Side-chain replacements in a minibinder against a NifU N-terminal domain protein

The target was a bacterial NIF system FeS cluster assembly NifU N-terminal domain-containing protein.

Target sequence: MATDKQKVLELAADRQHAQLPVEANGLGQAEEPHCGDLLRIGLVVNPRQVVVDAGFTITESACPPAVASAVIAVQLALNKPVLAAYTVDWNAIAEQMSDSDGLDKEHVHCARMAELALKRAVLDYAAKRGAAQQPNN

Starting binder: SLMKEMKRLTRKFIRVLKRLGDKENEKLFRKALKQLKKEEDEDKAWKFFGKVMQRYQVVAEKHPEEAEKLMKKAEAED

This is the structural model for those sequences.
């Protein structure tokens, strides 16, 4: 079984989604105050309200837990209804970086940053969807 | 379904707002839930619900630690 450090390093090495989708229609960002990292998450939500693509960019010097949190957040959002992506919380993210019962405090801060960026991306999508659907008042 | 999840999330928002003591928003969100229960057009429901989410997020970011704790409690109760 991999240690917490090994899990984080393996997740942080996964660069498959380490770019914003060109067609992103929901963009959100959040800062991690202790490291100064800036995380951006982009979502592509289709007409059936499913997240069909997702990706992130993060400060080049971001620590492995911050990168891992971004990877997990995108993975949890992918192929989900957009409202399910909104409900992803930091605990779900942090648990994937931990073995059993303990949550590393640094992992919690990074997971919170990722949750916020993801929630903000969903809100940005909702605002753009609302604008595109301007009512027949 | 999307409509079912909108209503479930709105109920959680209402529980958080009530426990925060935000009576004005609690009342607004109860009206929003009633409207969602009547709405049959998914696109109109989504536009309406987008505004509900944005309004909730404004409140949550003003009370980030307390709103988070109350939301987790509401999720566990659901």
């Amino acid at each position: 079984m991999a240690t917490d450090k090994q899990k984080v390093l393996e997740l942080a090495a996964d660069r498959q989604h380490a770019q914003l989708p060109v067609e992103a229609n929901g963009l959100g960002q959040a800062e991690e105050p202790h490291c100064g990292d800036l995380l951006r998450i982009g979502l592509v939500v289709n007409p059936r309200q499913v997240v069909v693509d997702a990706g992130f960019t993060i400060t080049e010097s971001a620590c492995p837990p911050a990168v891992a949190s971004a990877v997990i957040a995108v993975q949890l959002a992918l192929n989900k209804p957009v409202l399910a992506a909104y409900t992803v919380d930091w605990n779900a993210i942090a648990e994937q970086m931990s073995d059993s019962d303990g949550l590393d405090k640094e992992h919690v801060h990074c997971a919170r940053m990722a949750e916020l960026a993801l929630k903000r991306a969903v809100l940005d999508y909702a605002a753009k969807r609302g604008a595109a659907q301007q009512p027949n008042n | 379904s999307l409509m079912k999840e909108m209503k479930r999330l709105t109920r959680k928002f209402i529980r958080v707002l009530k426990r925060l003591g935000d009576k004005e928003n609690e009342k607004l969100f109860r009206k929003a839930l009633k409207q969602l229960k009547k709405e049959e057009d998914e696109d109109k429901a989504w536009k309406f619900f987008g505004k509900v989410m944005q309004r909730y997020q404004v409140v949550a970011e003003k009370h980030p630690e307390e709103a988070e704790k109350l939301m987790k409690k509401a999720e566990a109760e659901d």

All structures and outcomes described here were predicted by computation, and none was measured in an experiment.

The first step made the replacement Y56I in binder helix 3, where the tyrosine grazed target Y86. The variant scored far below the starting design, which remained the parent sequence. It could not be placed reliably on the target, and so light a contact does not explain so large a loss.

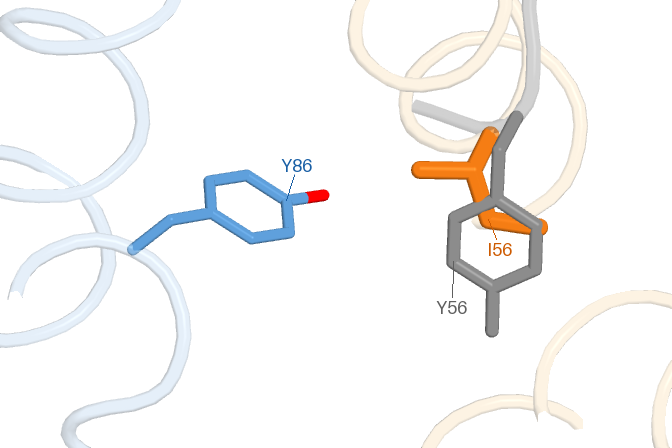
Y56I overlaid on the parent pose beside target Y86, with the old side chain gray, the new one orange and target residues blue. Each close-up shows one of several predicted models, with close polar atoms joined by dashes; the discussion ignores those that don't recur across predictions.

Step 2 was W46L/E61W. Binder W46 lay against target Q49, V82, L83, Y125, A126 and R129 and hydrogen-bonded to Q49, while binder E61 formed a salt bridge with target R120. Predicted affinity decreased sharply, and no dependable pose emerged. Leucine may have underfilled the tryptophan's site, but its effect could not be separated from that of losing the acid.

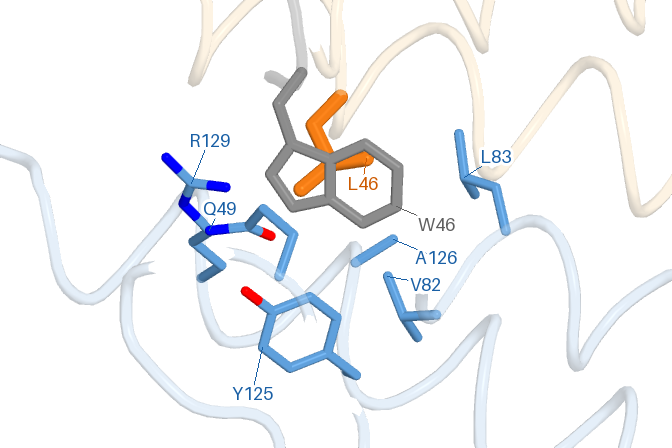
W46L among target Q49, V82, L83, Y125, A126 and R129.

Step 3, E61K/E68K, reversed two charges. Binder E61 paired with target R120; E68, in binder helix 4, packed against and hydrogen-bonded to target W90 and paired with R112, but also sat near the like-charged E115. The change was computed to be strongly unfavorable, leaving the binding mode uncertain. Lysines facing target arginines may have been repelled.

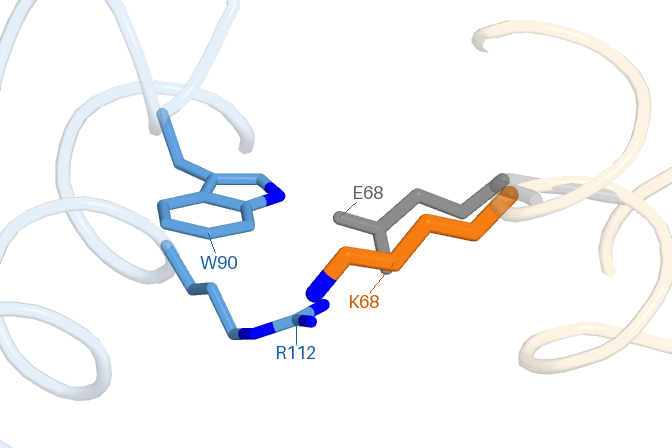
E68K overlaid on the parent pose, with target W90 and R112.

In step 4, F49E replaced a helix 3 ring that rested on target L83. The variant scored far below the parent sequence and had no credible placement. A carboxylate is costly to bury against leucine, which probably accounted for the loss.

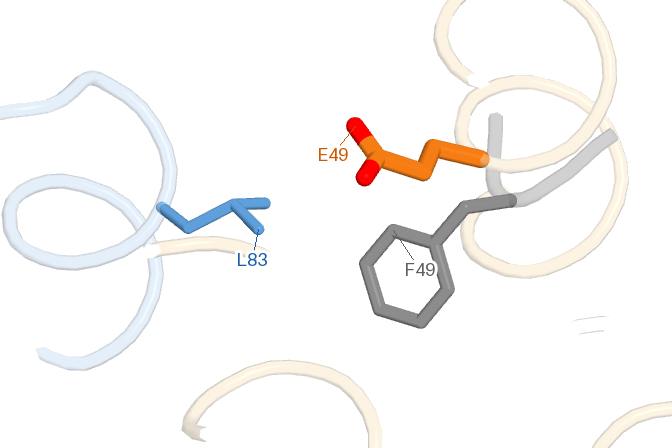
F49E overlaid on the parent pose, with target L83.

Step 5 combined M53I/E68V/K72T. Binder M53 lay against target L83, Y86 and L123, binder E68 engaged target W90 and R112, and binder K72 just reached target D89 and N91. Predicted affinity decreased greatly, and the new contacts could not be resolved. Branched isoleucine may have fitted less well than flexible methionine, though any of the replacements could have been responsible.

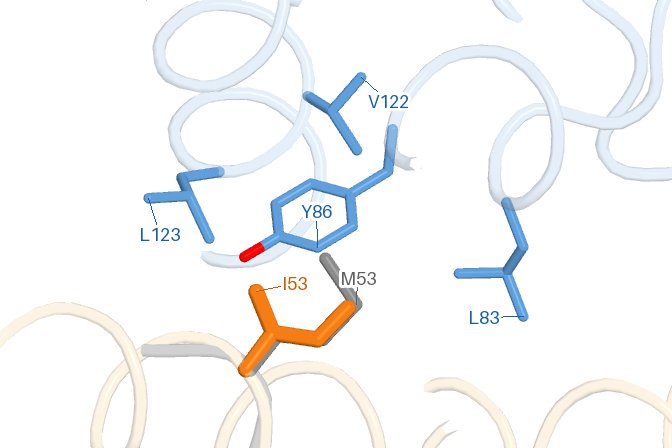
M53I overlaid on the parent pose, with target L83, Y86, V122 and L123.

Step 6 was M6I/K47Q. M6 in binder helix 1 brushed target L83, and K47 in helix 3 brushed target G130 and Q134. The pair scored below the parent sequence and gave no reliable pose. These marginal contacts offered little explanation.

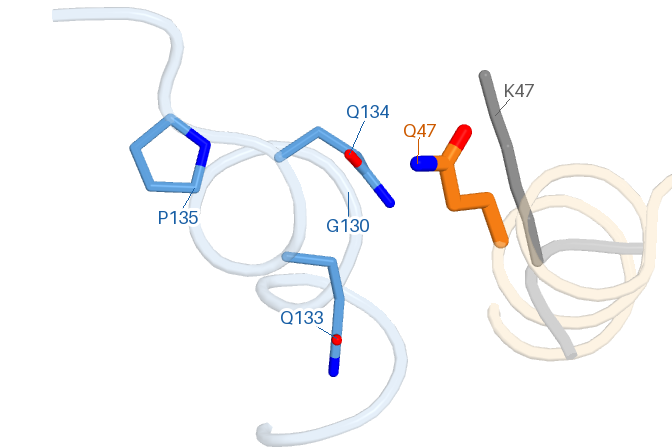
K47Q near target G130, Q133, Q134 and P135.

Step 7, W46Y, changed only the tryptophan seated among target Q49, V82, L83, Y125, A126 and R129. It was computed to be highly unfavorable, with no well-defined complex. An aromatic ring alone was apparently insufficient, and the site seemed to need the breadth and shape of the indole.

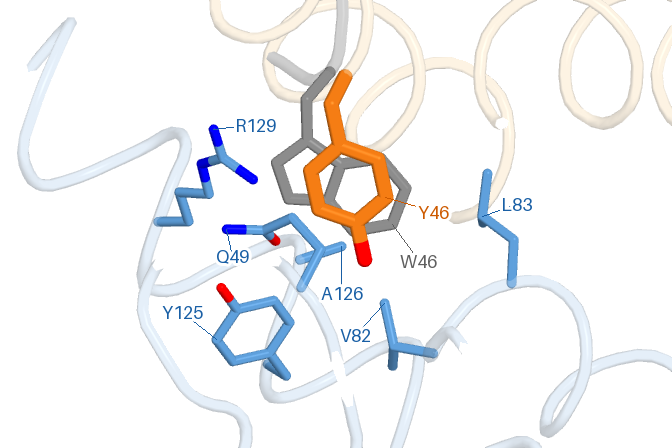
W46Y among target Q49, V82, L83, Y125, A126 and R129.

In step 8, K47R/M53R altered the lysine skirting target G130 and Q134 and the methionine covering target L83, Y86 and L123. Predicted affinity decreased steeply, and the binder's position became uncertain. K47R preserved the charge, so a new charge on the nonpolar patch under position 53 was the likelier cause, although it was not tested alone.

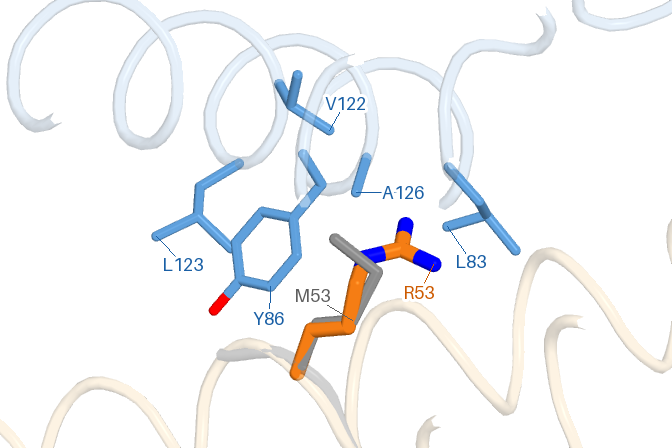
M53R overlaid on the parent pose, with target L83, Y86, V122, L123 and A126.

Step 9, D43E, lengthened the helix 3 acid that formed a salt bridge with target R129. It scored below the parent sequence, still the starting design, and yielded no trustworthy pose. Since the charge was unchanged, the extra reach or flexibility presumably suited the site poorly.

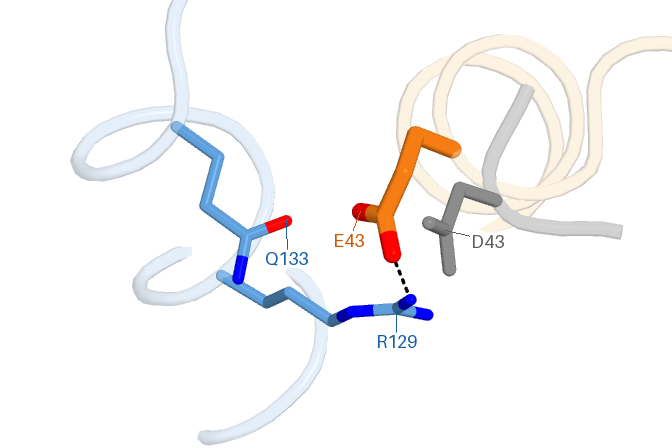
D43E with target R129 and Q133.

Step 10 was E68W, replacing the glutamate that engaged target W90 and R112 close to E115. Predicted affinity increased greatly, and the variant became the parent sequence. The tryptophan lay along target D89, W90 and N91 and hydrogen-bonded to D89, and binder K72 gained a salt bridge to that same aspartate. The benefit could have come from the added packing or from removing a negative charge near the target's acids.

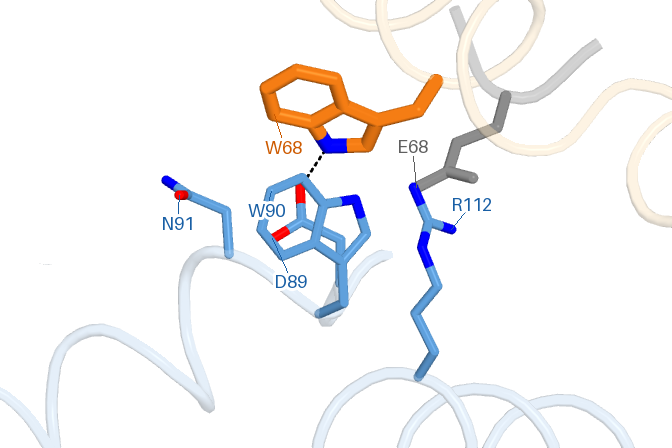
E68W with target D89, W90, N91 and R112.

Step 11 made F49L/Q57D/E65W. In the new parent sequence, F49 touched target L83, binder Q57 hydrogen-bonded to target Y86 and leaned on K119 and L123, and binder E65 paired with target R112. The combination was computed to be strongly unfavorable, and the pose shifted. Binder L49 still met target L83, but D57 retained only target L123. Binder W65 reached target P33, R112, M113, L116 and the backbone of E31. Despite other new contacts, binder W46 lost its hydrogen bond to target Q49, and binder M53 left target L83. The added packing apparently did not repay the disturbance along helix 3.

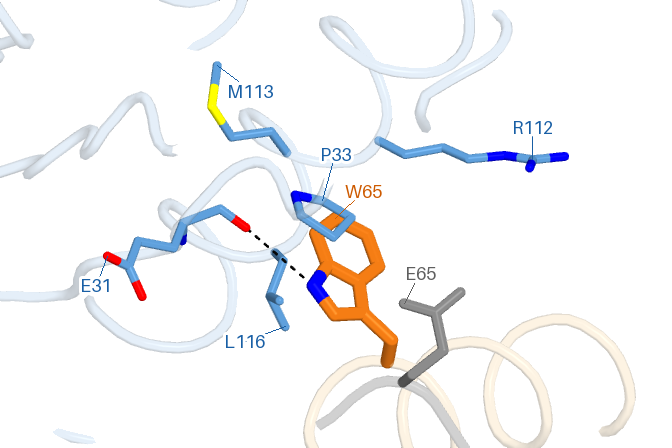
E65W with target E31, P33, R112, M113 and L116, the parent binder overlaid on the new pose.

Step 12 was V58N/W68S. Binder V58 had no consistent target contact, whereas W68 covered target D89, W90 and N91. The variant scored about level with the parent sequence and was not carried forward. Binder S68 hydrogen-bonded to target W90, binder K72 switched from target D89 to E95, and binder L9 left target Y86. Unless V58N masked a loss, the earlier gain at position 68 probably owed more to removing glutamate than to adding bulk.

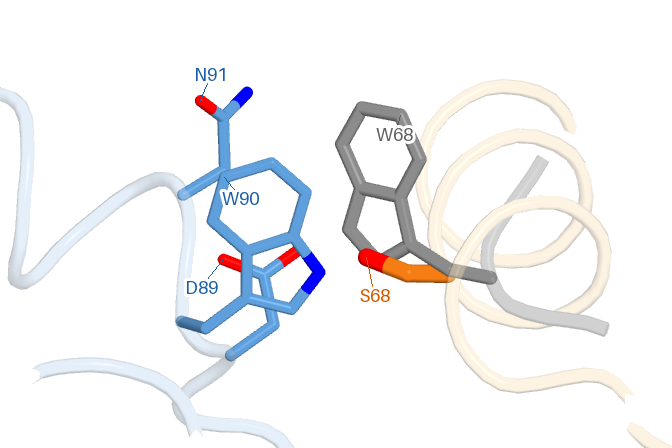
W68S with target D89, W90 and N91.

Step 13, Q57M/V58N, joined the same replacement at position 58 to one at the glutamine touching target Y86, K119 and L123. Predicted affinity increased, and both entered the parent sequence. M57 packed against those same target residues, while N58 made no lasting contact. Binder M53 gained target V122 and a backbone hydrogen bond to Y86, and binder K47 settled against target G130. Binder E61 lost target L116 and R120, and binder L2 lost target Q49. Methionine plausibly suited this largely nonpolar surface better than an amide, though its contribution was not isolated.

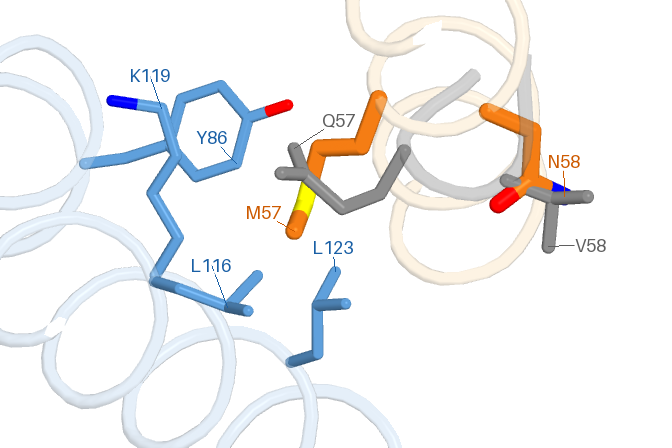
Q57M/V58N with target Y86, L116, K119 and L123.

In step 14, K72Y replaced the helix 4 lysine paired with target D89. The variant scored far below the parent sequence and could not be positioned with confidence. A flexible cation probably suited the neighborhood of target D89 and E95 better than a neutral ring.

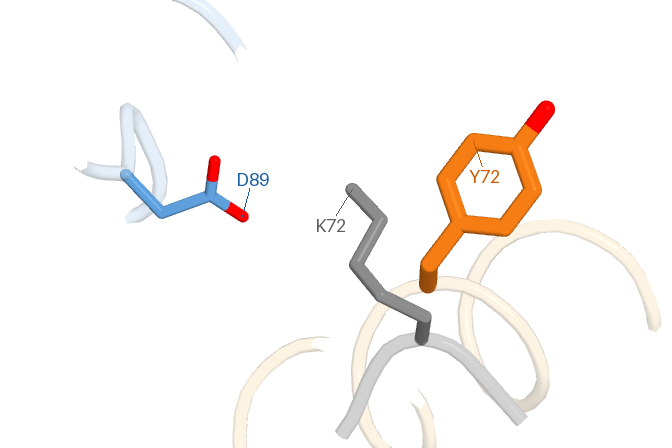
K72Y beside target D89.

Step 15 was D43H/K47H/W68S. Binder D43 paired with target R129, K47 rested on target G130, and W68 covered target D89, W90 and N91. The set was computed to be favorable and was carried forward. Binder H43 hydrogen-bonded to the backbone of target R129 and lay against A132 and Q134, while binder H47 only skimmed target A126 and G130. Binder S68 kept a hydrogen bond to target D89 and contact with W90, which binder P64 and E65 now also engaged. Binder M57 traded target Y86 for L116, and binder W46 lost its hydrogen bond to target Q49. The gain may have reflected a better fit at both ends of the interface, but no single replacement could be credited.

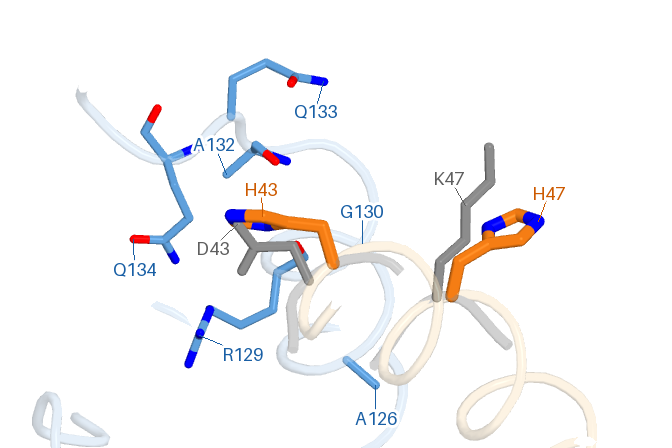
D43H/K47H with target A126, R129, G130, A132, Q133 and Q134.

Step 16, S68Y, replaced the serine touching target D89 and W90. Predicted affinity was essentially unchanged, and the parent sequence kept serine. Tyrosine spread over target D89, W90 and N91 without the hydrogen bond, and binder H43 lost contact with target A132. This again suggested that size mattered little at position 68.

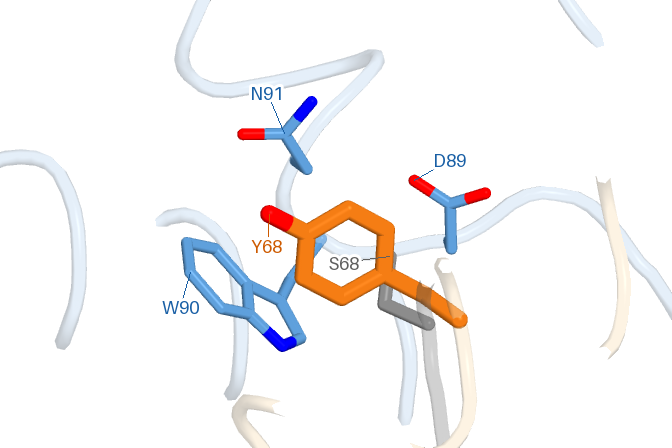
S68Y with target D89, W90 and N91.

Step 17 was M53Y/K72I. Binder M53 sat among target L83, Y86, V122 and L123, while binder K72 now only grazed target E95. The variant scored far below the parent sequence, with no reliable structure of the complex. A rigid ring may have crowded the methionine's site, but losing the lysine had been costly before and could have contributed.

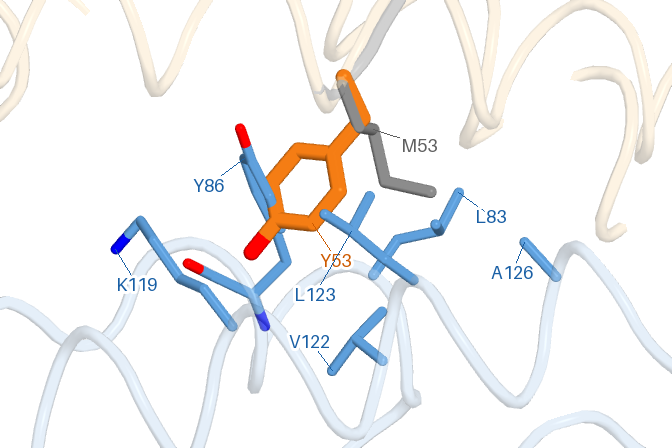
M53Y overlaid on the parent pose, with target L83, Y86, K119, V122, L123 and A126.

The best design overall came from step 15. It differed from the starting binder by D43H/K47H/Q57M/V58N/E68S and scored far above it, with a confidently predicted interface.

Final binder: SLMKEMKRLTRKFIRVLKRLGDKENEKLFRKALKQLKKEEDEHKAWHFFGKVMQRYMNVAEKHPEEASKLMKKAEAED

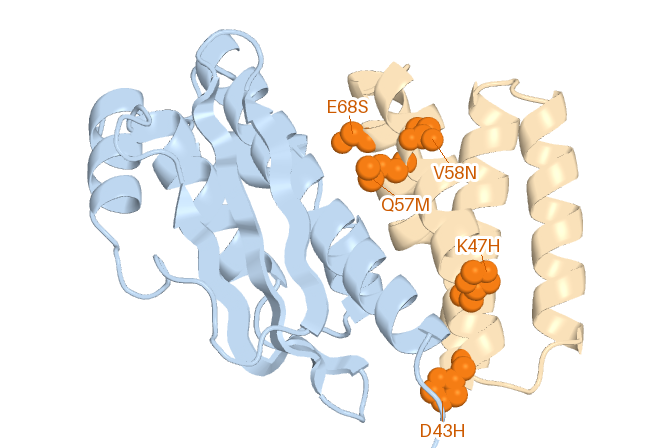
The final complex, with the target pale blue, the binder pale orange and the side chains that differ from the start as orange spheres.

The predictions favored a binder whose helix 3 laid nonpolar side chains across the target's helices: tryptophan at 46 against target Q49, L83, Y125, A126 and R129, phenylalanine at 49 on target L83, methionine at 53 among target L83, Y86, V122 and L123, and tyrosine at 56 on target Y86. Methionine at 57, facing target L116, K119 and L123, and histidine at 43, beside target R129 and the following loop, were favored within combinations. In helix 4, the predictions favored lysine at 72 and a neutral residue able to hydrogen-bond at 68, where serine, tyrosine and tryptophan all served beside target D89 and W90. They argued against a smaller residue at 46, glutamate at 43, 49 or 68, isoleucine at 56 and tyrosine at 72, and every combination that replaced M53 was computed to be strongly unfavorable.